# Nanobody design against PqqD

The target is coenzyme PQQ synthesis protein D (PqqD) from Clostridia.

Target sequence: MKLKKEFLCHTTDQEAMLVPTGRAGFAGLVRGNKTLGIILNLLEKETTEAEIIAAMKARFDAPEEVLARDVRTALQNLRDVGALAE

Starting nanobody, numbered sequentially along the chain: QVQLQESGGGLVQAGGSLRVSCAASGRSIDRYRMAWFRQAPGKEREFLAAMLSDLLTVYGDSVRGRFTISRDYAKNSVDLQLDGLRPEDTAVYYCAARPKSVRSLGEEAFKYWGQGTQVTVSS

Co-folded model of the target and the binder:
């Protein structure tokens, strides 16, 4: 899975933004927090849910179950807006 | 099941701000994806903003950074801050909810609607 090329990604230390381009099938703006931003950066290349969770565990001092839930939620939200290529 | 009631609409001068609120009762807003729409006279209902989760919000193209959706768990409410208001923002503003299991963001997926609150922006 990876981010579709039709979406432009911009991230900072505190938030994330996803901007659809002409063929994305979505006219609007996606905003998210730092957690979403890190996940979007990992989705720049082909990856898996398990690899994303492992990368989040390396960055955050939080229980794996919390990180896995956040990753699953983020991926589902990205599917809902049509931003995820699988 | 969930009942939605909007408040906070009114008359405001161009360039002004309003905060509209959507109070939910009967069920926790945790069970739903909450959204704001608006409808001007003679126009189709327009999507403004939705909270998909605590991680991600979506804004409609017309918002252009002027509106901000937020959640107040203590009040079981979802608010929309309306800044930089213009006469073309004059509309009835609707709160809507759909079950989290529904994937579509289209207006048709929202089963629960408030009665709306009128926002009128004078020139």
């Amino acid at each position: 899975m990876k981010l579709k090329k039709e979406f432009l990604c911009h991230t900072t230390d505190q938030e994330a933004m996803l901007v659809p381009t002409g063929r994305a099938g979505f006219a609007g703006l996606v905003r998210g927090n730092k957690t979403l931003g890190i996940i979007l950066n990992l989705l720049e290349k082909e990856t898996t849910e398990a690899e994303i969770i492992a990368a989040m565990k390396a960055r955050f001092d939080a229980p794996e179950e919390v990180l896995a839930r956040d990753v699953r939620t983020a991926l589902q939200n990205l599917r809902d807006v049509g931003a995820l290529a699988e | 099941q969930v009942q939605l009631q909007e408040s906070g609409g009114g008359l405001v001068q161009a360039g002004g701000s309003l905060r509209v609120s959507c109070a939910a009762s009967g069920r926790s807003i945790d069970r739903y994806r909450m959204a704001w729409f608006r409808q001007a006279p003679g126009k189709e209902r327009e999507f403004l903003a939705a909270m998909l989760s605590d991680l991600l919000t979506v804004y409609g193209d017309s918002v252009r950074g002027r509106f901000t959706i937020s959640r107040d768990y203590a009040k079981n409410s979802v608010d929309l801050q309306l800044d930089g208001l213009r006469p073309e923002d004059t509309a009835v503003y609707y709160c809507a909810a759909r079950p989290k299991s529904v994937r579509s963001l289209g207006e048709e997926a929202f089963k629960y609607w408030g009665q709306g609150t009128q926002v009128t922006v004078s020139s």

All structures and binding outcomes here are computed predictions, untested by experiment.

## 1. Position 33

The binder changes from R to Y at position 33 in CDR1, where arginine forms a salt bridge with target D80. This variant is predicted to bind better and becomes the template for further mutations. Y33 rests against D80 and hydrogen-bonds to both it and target N77, so its ring and hydroxyl may suit this helix better than a flexible charge.

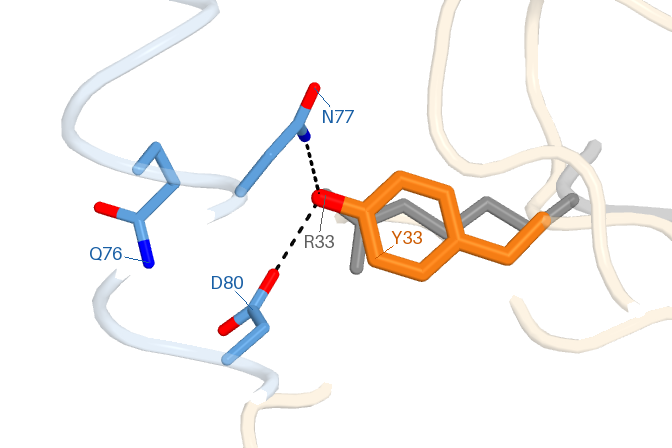
R to Y at position 33, with the old side chain gray, the new one orange, and target Q76, N77 and D80 blue. Dashes in these pictures mark polar contacts in a single prediction; only those that persist from model to model count as bonds in the text.

## 2. Positions 33, 56, 58 and 103

The mutations are Y to H at position 33, L to Y at 56, V to Y at 58 and R to H at 103. Y33 bonds to target N77 and D80, L56 contacts V30, L36, N77 and L78, V58 meets F26, and R103 grazes Q76 and D80.

Predicted binding is far worse, and the template stays. No reliable pose emerges, though the larger tyrosines may crowd the hydrophobic surface.

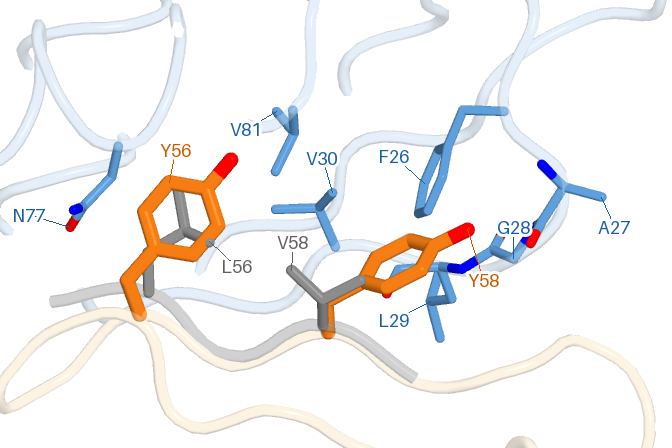
L to Y at position 56 and V to Y at 58, overlaid on the template's pose near target F26, V30, N77 and V81.

## 3. Position 59

This variant has Y to F at position 59 in CDR2, where tyrosine pairs backbones with target L29 and leans on R31. Predicted binding is about the same, so Y59 stays. Phenylalanine keeps both contacts, suggesting the hydroxyl matters little, although binder Y33 loses its bond to N77.

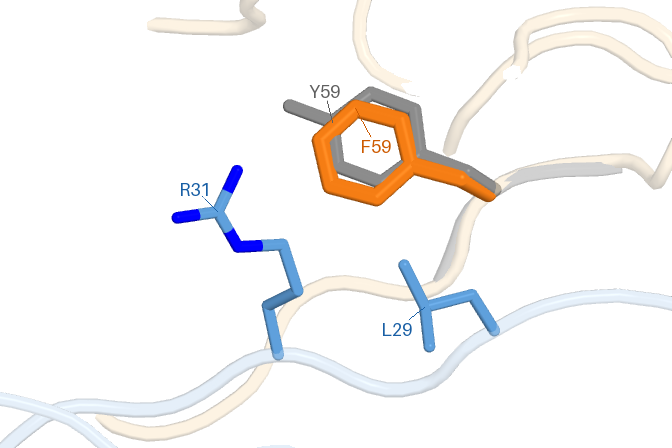
Y to F at position 59, beside target L29 and R31.

## 4. Positions 55, 56, 98 and 111

L to I at position 55 accompanies L to M at 56, R to Q at 98 and K to A at 111. L55 pairs backbones with target N33 and contacts T35, D70, T73 and A74. L56 occupies the patch around target V30, R98 forms a salt bridge with D80, and K111 has no lasting contact.

The set is predicted to leave binding essentially unchanged and is not kept. I55 trades T35 for L36 and M56 adds V81, while the salt bridge and Y33's bond to N77 disappear. Similarly sized hydrophobic residues seem tolerated, though gains and losses could cancel.

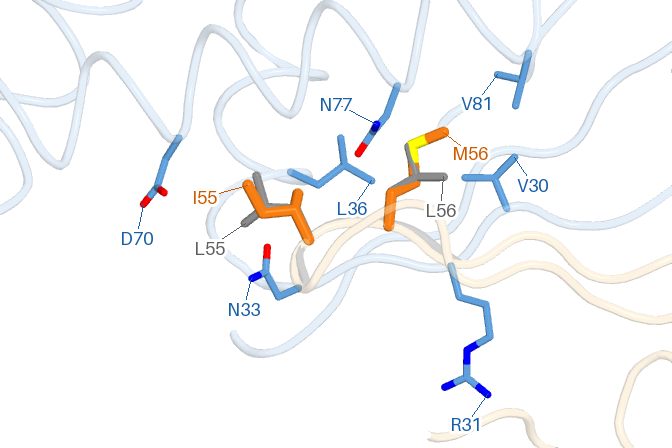
L to I at position 55 and L to M at 56, near target V30, N33, L36 and V81.

## 5. Position 55

L to H at position 55 replaces the leucine lying against target T35, D70, T73 and A74. The mutation is predicted to weaken binding greatly and is dropped. The binder cannot be placed reliably, perhaps because a rigid, polar ring fits poorly between these helices.

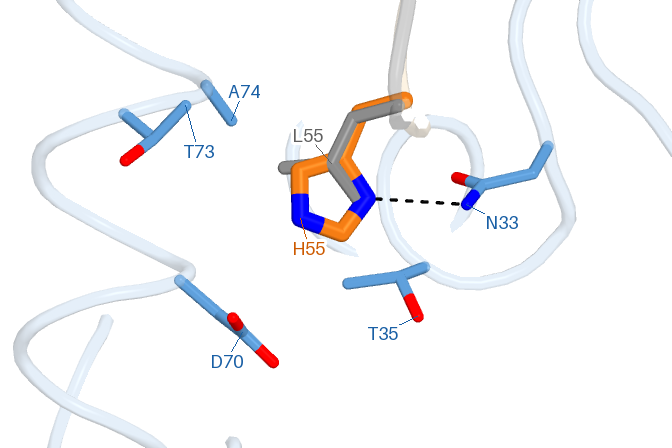
L to H at position 55, among target N33, T35, D70, T73 and A74.

## 6. Positions 52, 53, 56 and 59

CDR2 takes L to R at position 52, S to R at 53, L to K at 56 and Y to R at 59. L52 touches target N77, S53 hydrogen-bonds to it, L56 covers the V30 patch, and Y59 meets L29 and R31.

The variant is predicted to bind much worse and is discarded. It has no dependable pose, and clustering positive charges on a partly hydrophobic surface is probably costly.

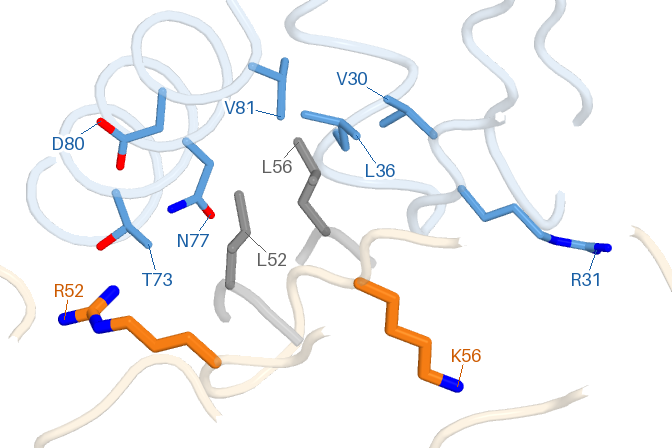
L to K at position 56 and L to R at 52, overlaid on the template's pose near target V30, L36, N77 and D80.

## 7. Positions 33, 54, 55 and 59

Here Y to L at position 33 joins D to G at 54, L to T at 55 and Y to T at 59. Y33 bonds to target N77 and D80, D54 brushes N33, L55 sits between T35 and A74, and Y59 meets L29 and R31.

Together they are predicted to weaken binding sharply, so the template stands. The pose is uncertain, but smaller side chains plausibly leave too little contact surface.

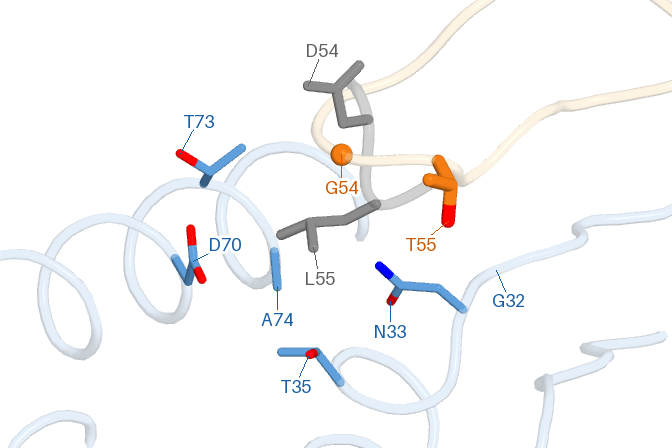
L to T at position 55 and D to G at 54, overlaid on the template's pose near target N33, T35, D70 and A74.

## 8. Position 55

L to V at position 55 alters the residue that bonds to target N33 and contacts T35, D70, T73 and A74. Predicted binding is much worse, and leucine stays. V55 contacts only L36 and A74, and both its backbone bond and Y33's bond to N77 are lost. Isoleucine, also β-branched, is tolerated in variant 4, so valine may simply be too short.

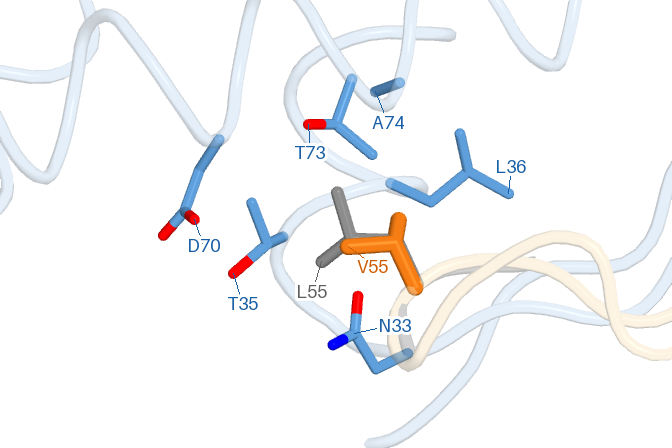
L to V at position 55, near target N33, T35, L36 and A74.

## 9. Position 100

K to P at position 100 replaces a CDR3 lysine with no persistent target contact. It is predicted to strengthen binding and enters the template. P100 only skims target Q76 and D80, which hardly explains the gain; proline may stiffen the loop.

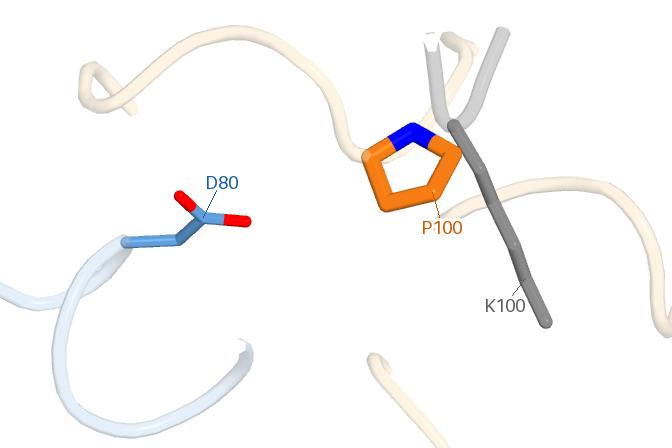
K to P at position 100, near target D80.

## 10. Positions 55, 98, 102 and 103

The variant combines L to M at position 55, R to V at 98, V to E at 102 and R to H at 103. L55 lies between target T35 and A74, R98 pairs with D80's charge, and V102 and R103 graze D80.

It is predicted to bind better and becomes the template. M55 retains leucine's contacts and also presses against target N33. V98 gives up the salt bridge, E102 brushes D80, and H103 brushes R79 and D80. Methionine's reach may help, but no mutation can be credited alone.

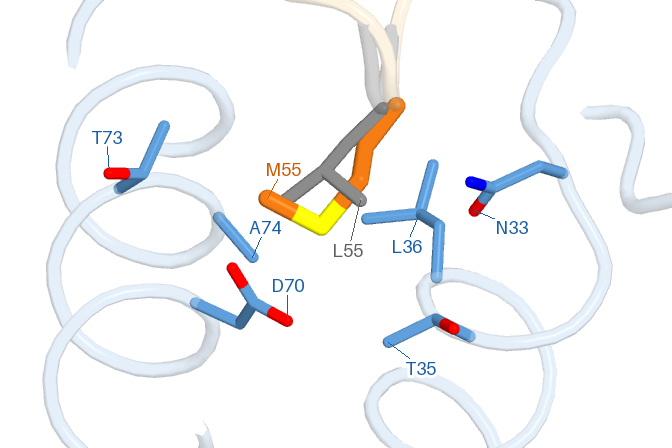
L to M at position 55, among target N33, T35, D70, T73 and A74.

## 11. Position 111

K to G at position 111 removes a CDR3 side chain lacking any stable target contact. Predicted binding hardly changes, and K111 remains. Glycine makes no lasting contact either, consistent with a position outside the interface.

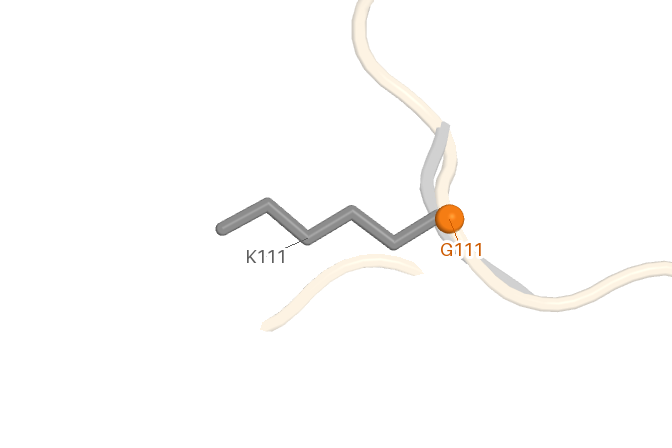
K to G at position 111, with no target residue close enough to draw.

## 12. Positions 29, 31 and 106

The binder receives I to S at position 29, R to D at 31 and G to A at 106, all sites without sustained target contact. The combination is predicted to strengthen binding and is carried forward. The new residues also lack such contact, but binder H103 now hydrogen-bonds to target D80, possibly through an indirect shift in the loops.

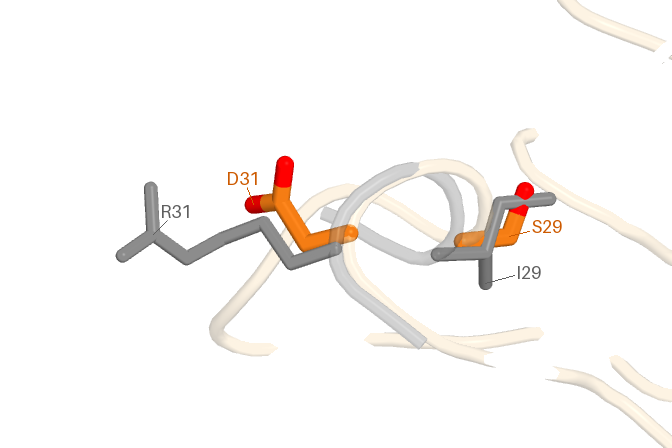
I to S at position 29 and R to D at 31, with no target residue within drawing range.

## 13. Positions 54, 55, 100 and 103

D to H at position 54 comes with M to S at 55, P to T at 100 and H to R at 103. D54 skims target N33, M55 fills the adjoining site, P100 grazes Q76 and D80, and H103 bonds to D80.

This variant is predicted to bind far worse and is set aside. S55 hydrogen-bonds to N33 but loses methionine's packing and backbone pairing, while H54, T100 and R103 make only glancing contacts. Losses at both 55 and 103 likely contribute.

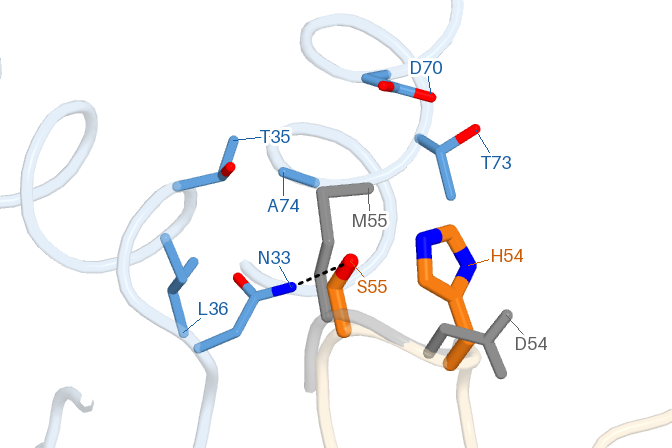
M to S at position 55 and D to H at 54, near target N33, T35, D70 and A74.

## 14. Positions 53, 56, 57 and 59

The mutations are S to A at position 53, L to I at 56, T to I at 57 and Y to F at 59. S53 bonds to target N77, L56 covers the V30 patch, and T57 and Y59 pair backbones with R31 and L29.

They are predicted to weaken binding severely and are not retained. I56 takes over the R31 backbone bond, I57 meets F26 and V81, F59 meets F26 and G28, and A53 only brushes T73 and N77. Binder M55 loses N33 and T35. The strand appears to slip out of register.

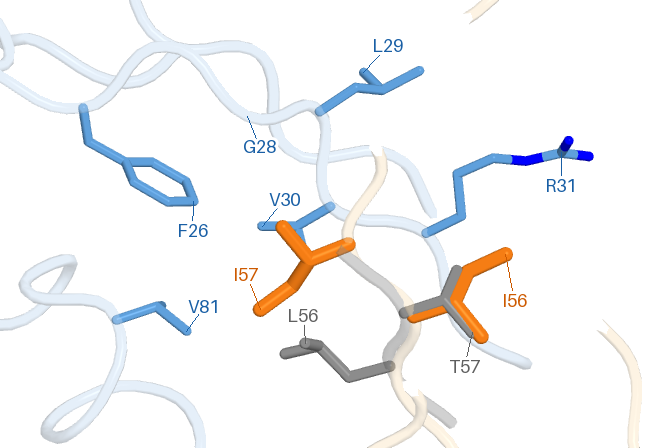
L to I at position 56 and T to I at 57, with the template overlaid on the new pose near target F26, V30, R31 and V81.

## 15. Position 52

L to N at position 52 replaces the leucine resting on target N77. Predicted binding is far worse, leaving the template unchanged. N52 hydrogen-bonds to N77, but S53 stops doing so, suggesting competition. Binder M55 loses target T35 and L56 loses L78, although V58 gains V30.

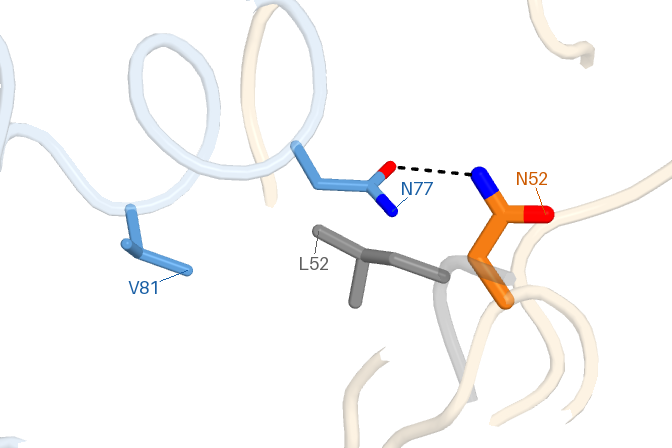
L to N at position 52, beside target N77 and V81.

## 16. Position 52

L to Y at position 52 replaces the same leucine against target N77. The variant is predicted to bind worse and is not kept. Y52 touches N77, D80 and V81, so lost contacts do not explain the result; the ring may fit awkwardly.

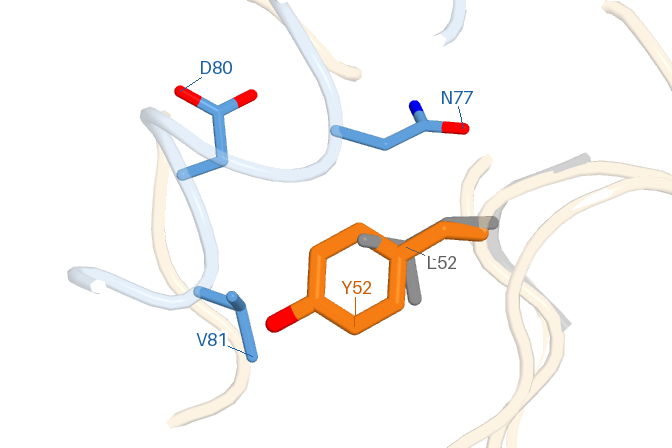
L to Y at position 52, beside target N77, D80 and V81.

## 17. Position 53

S to Y at position 53 replaces a serine that hydrogen-bonds to target N77. This is predicted to weaken binding greatly, and serine stays. Y53 leans on T73 instead, and binder M55 loses packing against N33, T35 and D70. Despite new contacts with target L36, V30 and Q76 elsewhere, the bulky ring probably displaces CDR2.

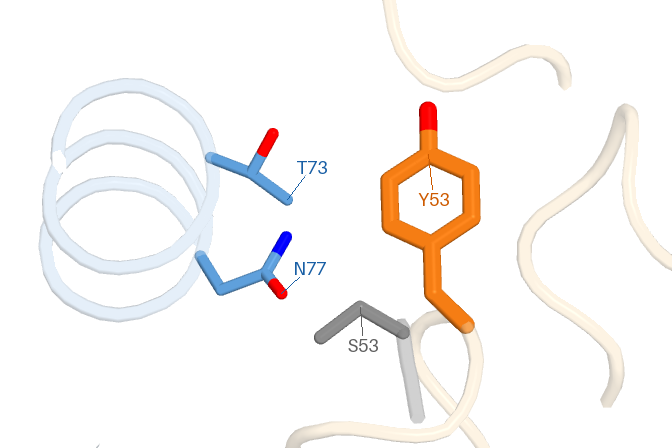
S to Y at position 53, beside target T73 and N77.

## What the predictions favor

Variant 12 is the best overall and is predicted to bind far better than the starting nanobody, with a confidently modelled interface. It carries the mutations of variants 1, 9, 10 and 12.

Final sequence: QVQLQESGGGLVQAGGSLRVSCAASGRSSDDYYMAWFRQAPGKEREFLAAMLSDMLTVYGDSVRGRFTISRDYAKNSVDLQLDGLRPEDTAVYYCAAVPPSEHSLAEEAFKYWGQGTQVTVSS

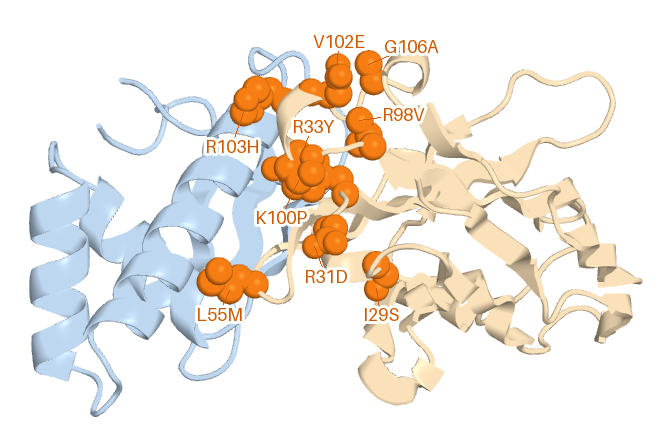
The final complex, with the target pale blue, the binder pale orange and side chains that differ from the start as orange spheres.

The predictions favor a CDR2 whose backbone at 55, 57 and 59 pairs with target N33, R31 and L29. Position 55 suits methionine or leucine, and 56 a similar hydrophobic residue against target V30, L36 and L78. Binder V58 covers target F26, and either tyrosine or phenylalanine at 59 lies against R31.

Around target N77 and D80, they favor leucine at 52, a small hydrogen-bonding serine at 53, tyrosine at 33 and, in the final context, histidine at 103. Proline at 100 appears to help indirectly.

They disfavor short or polar residues at 55, asparagine or tyrosine at 52, bulk at 53, clustered positive charges in CDR2, and combinations that shift its backbone pairing.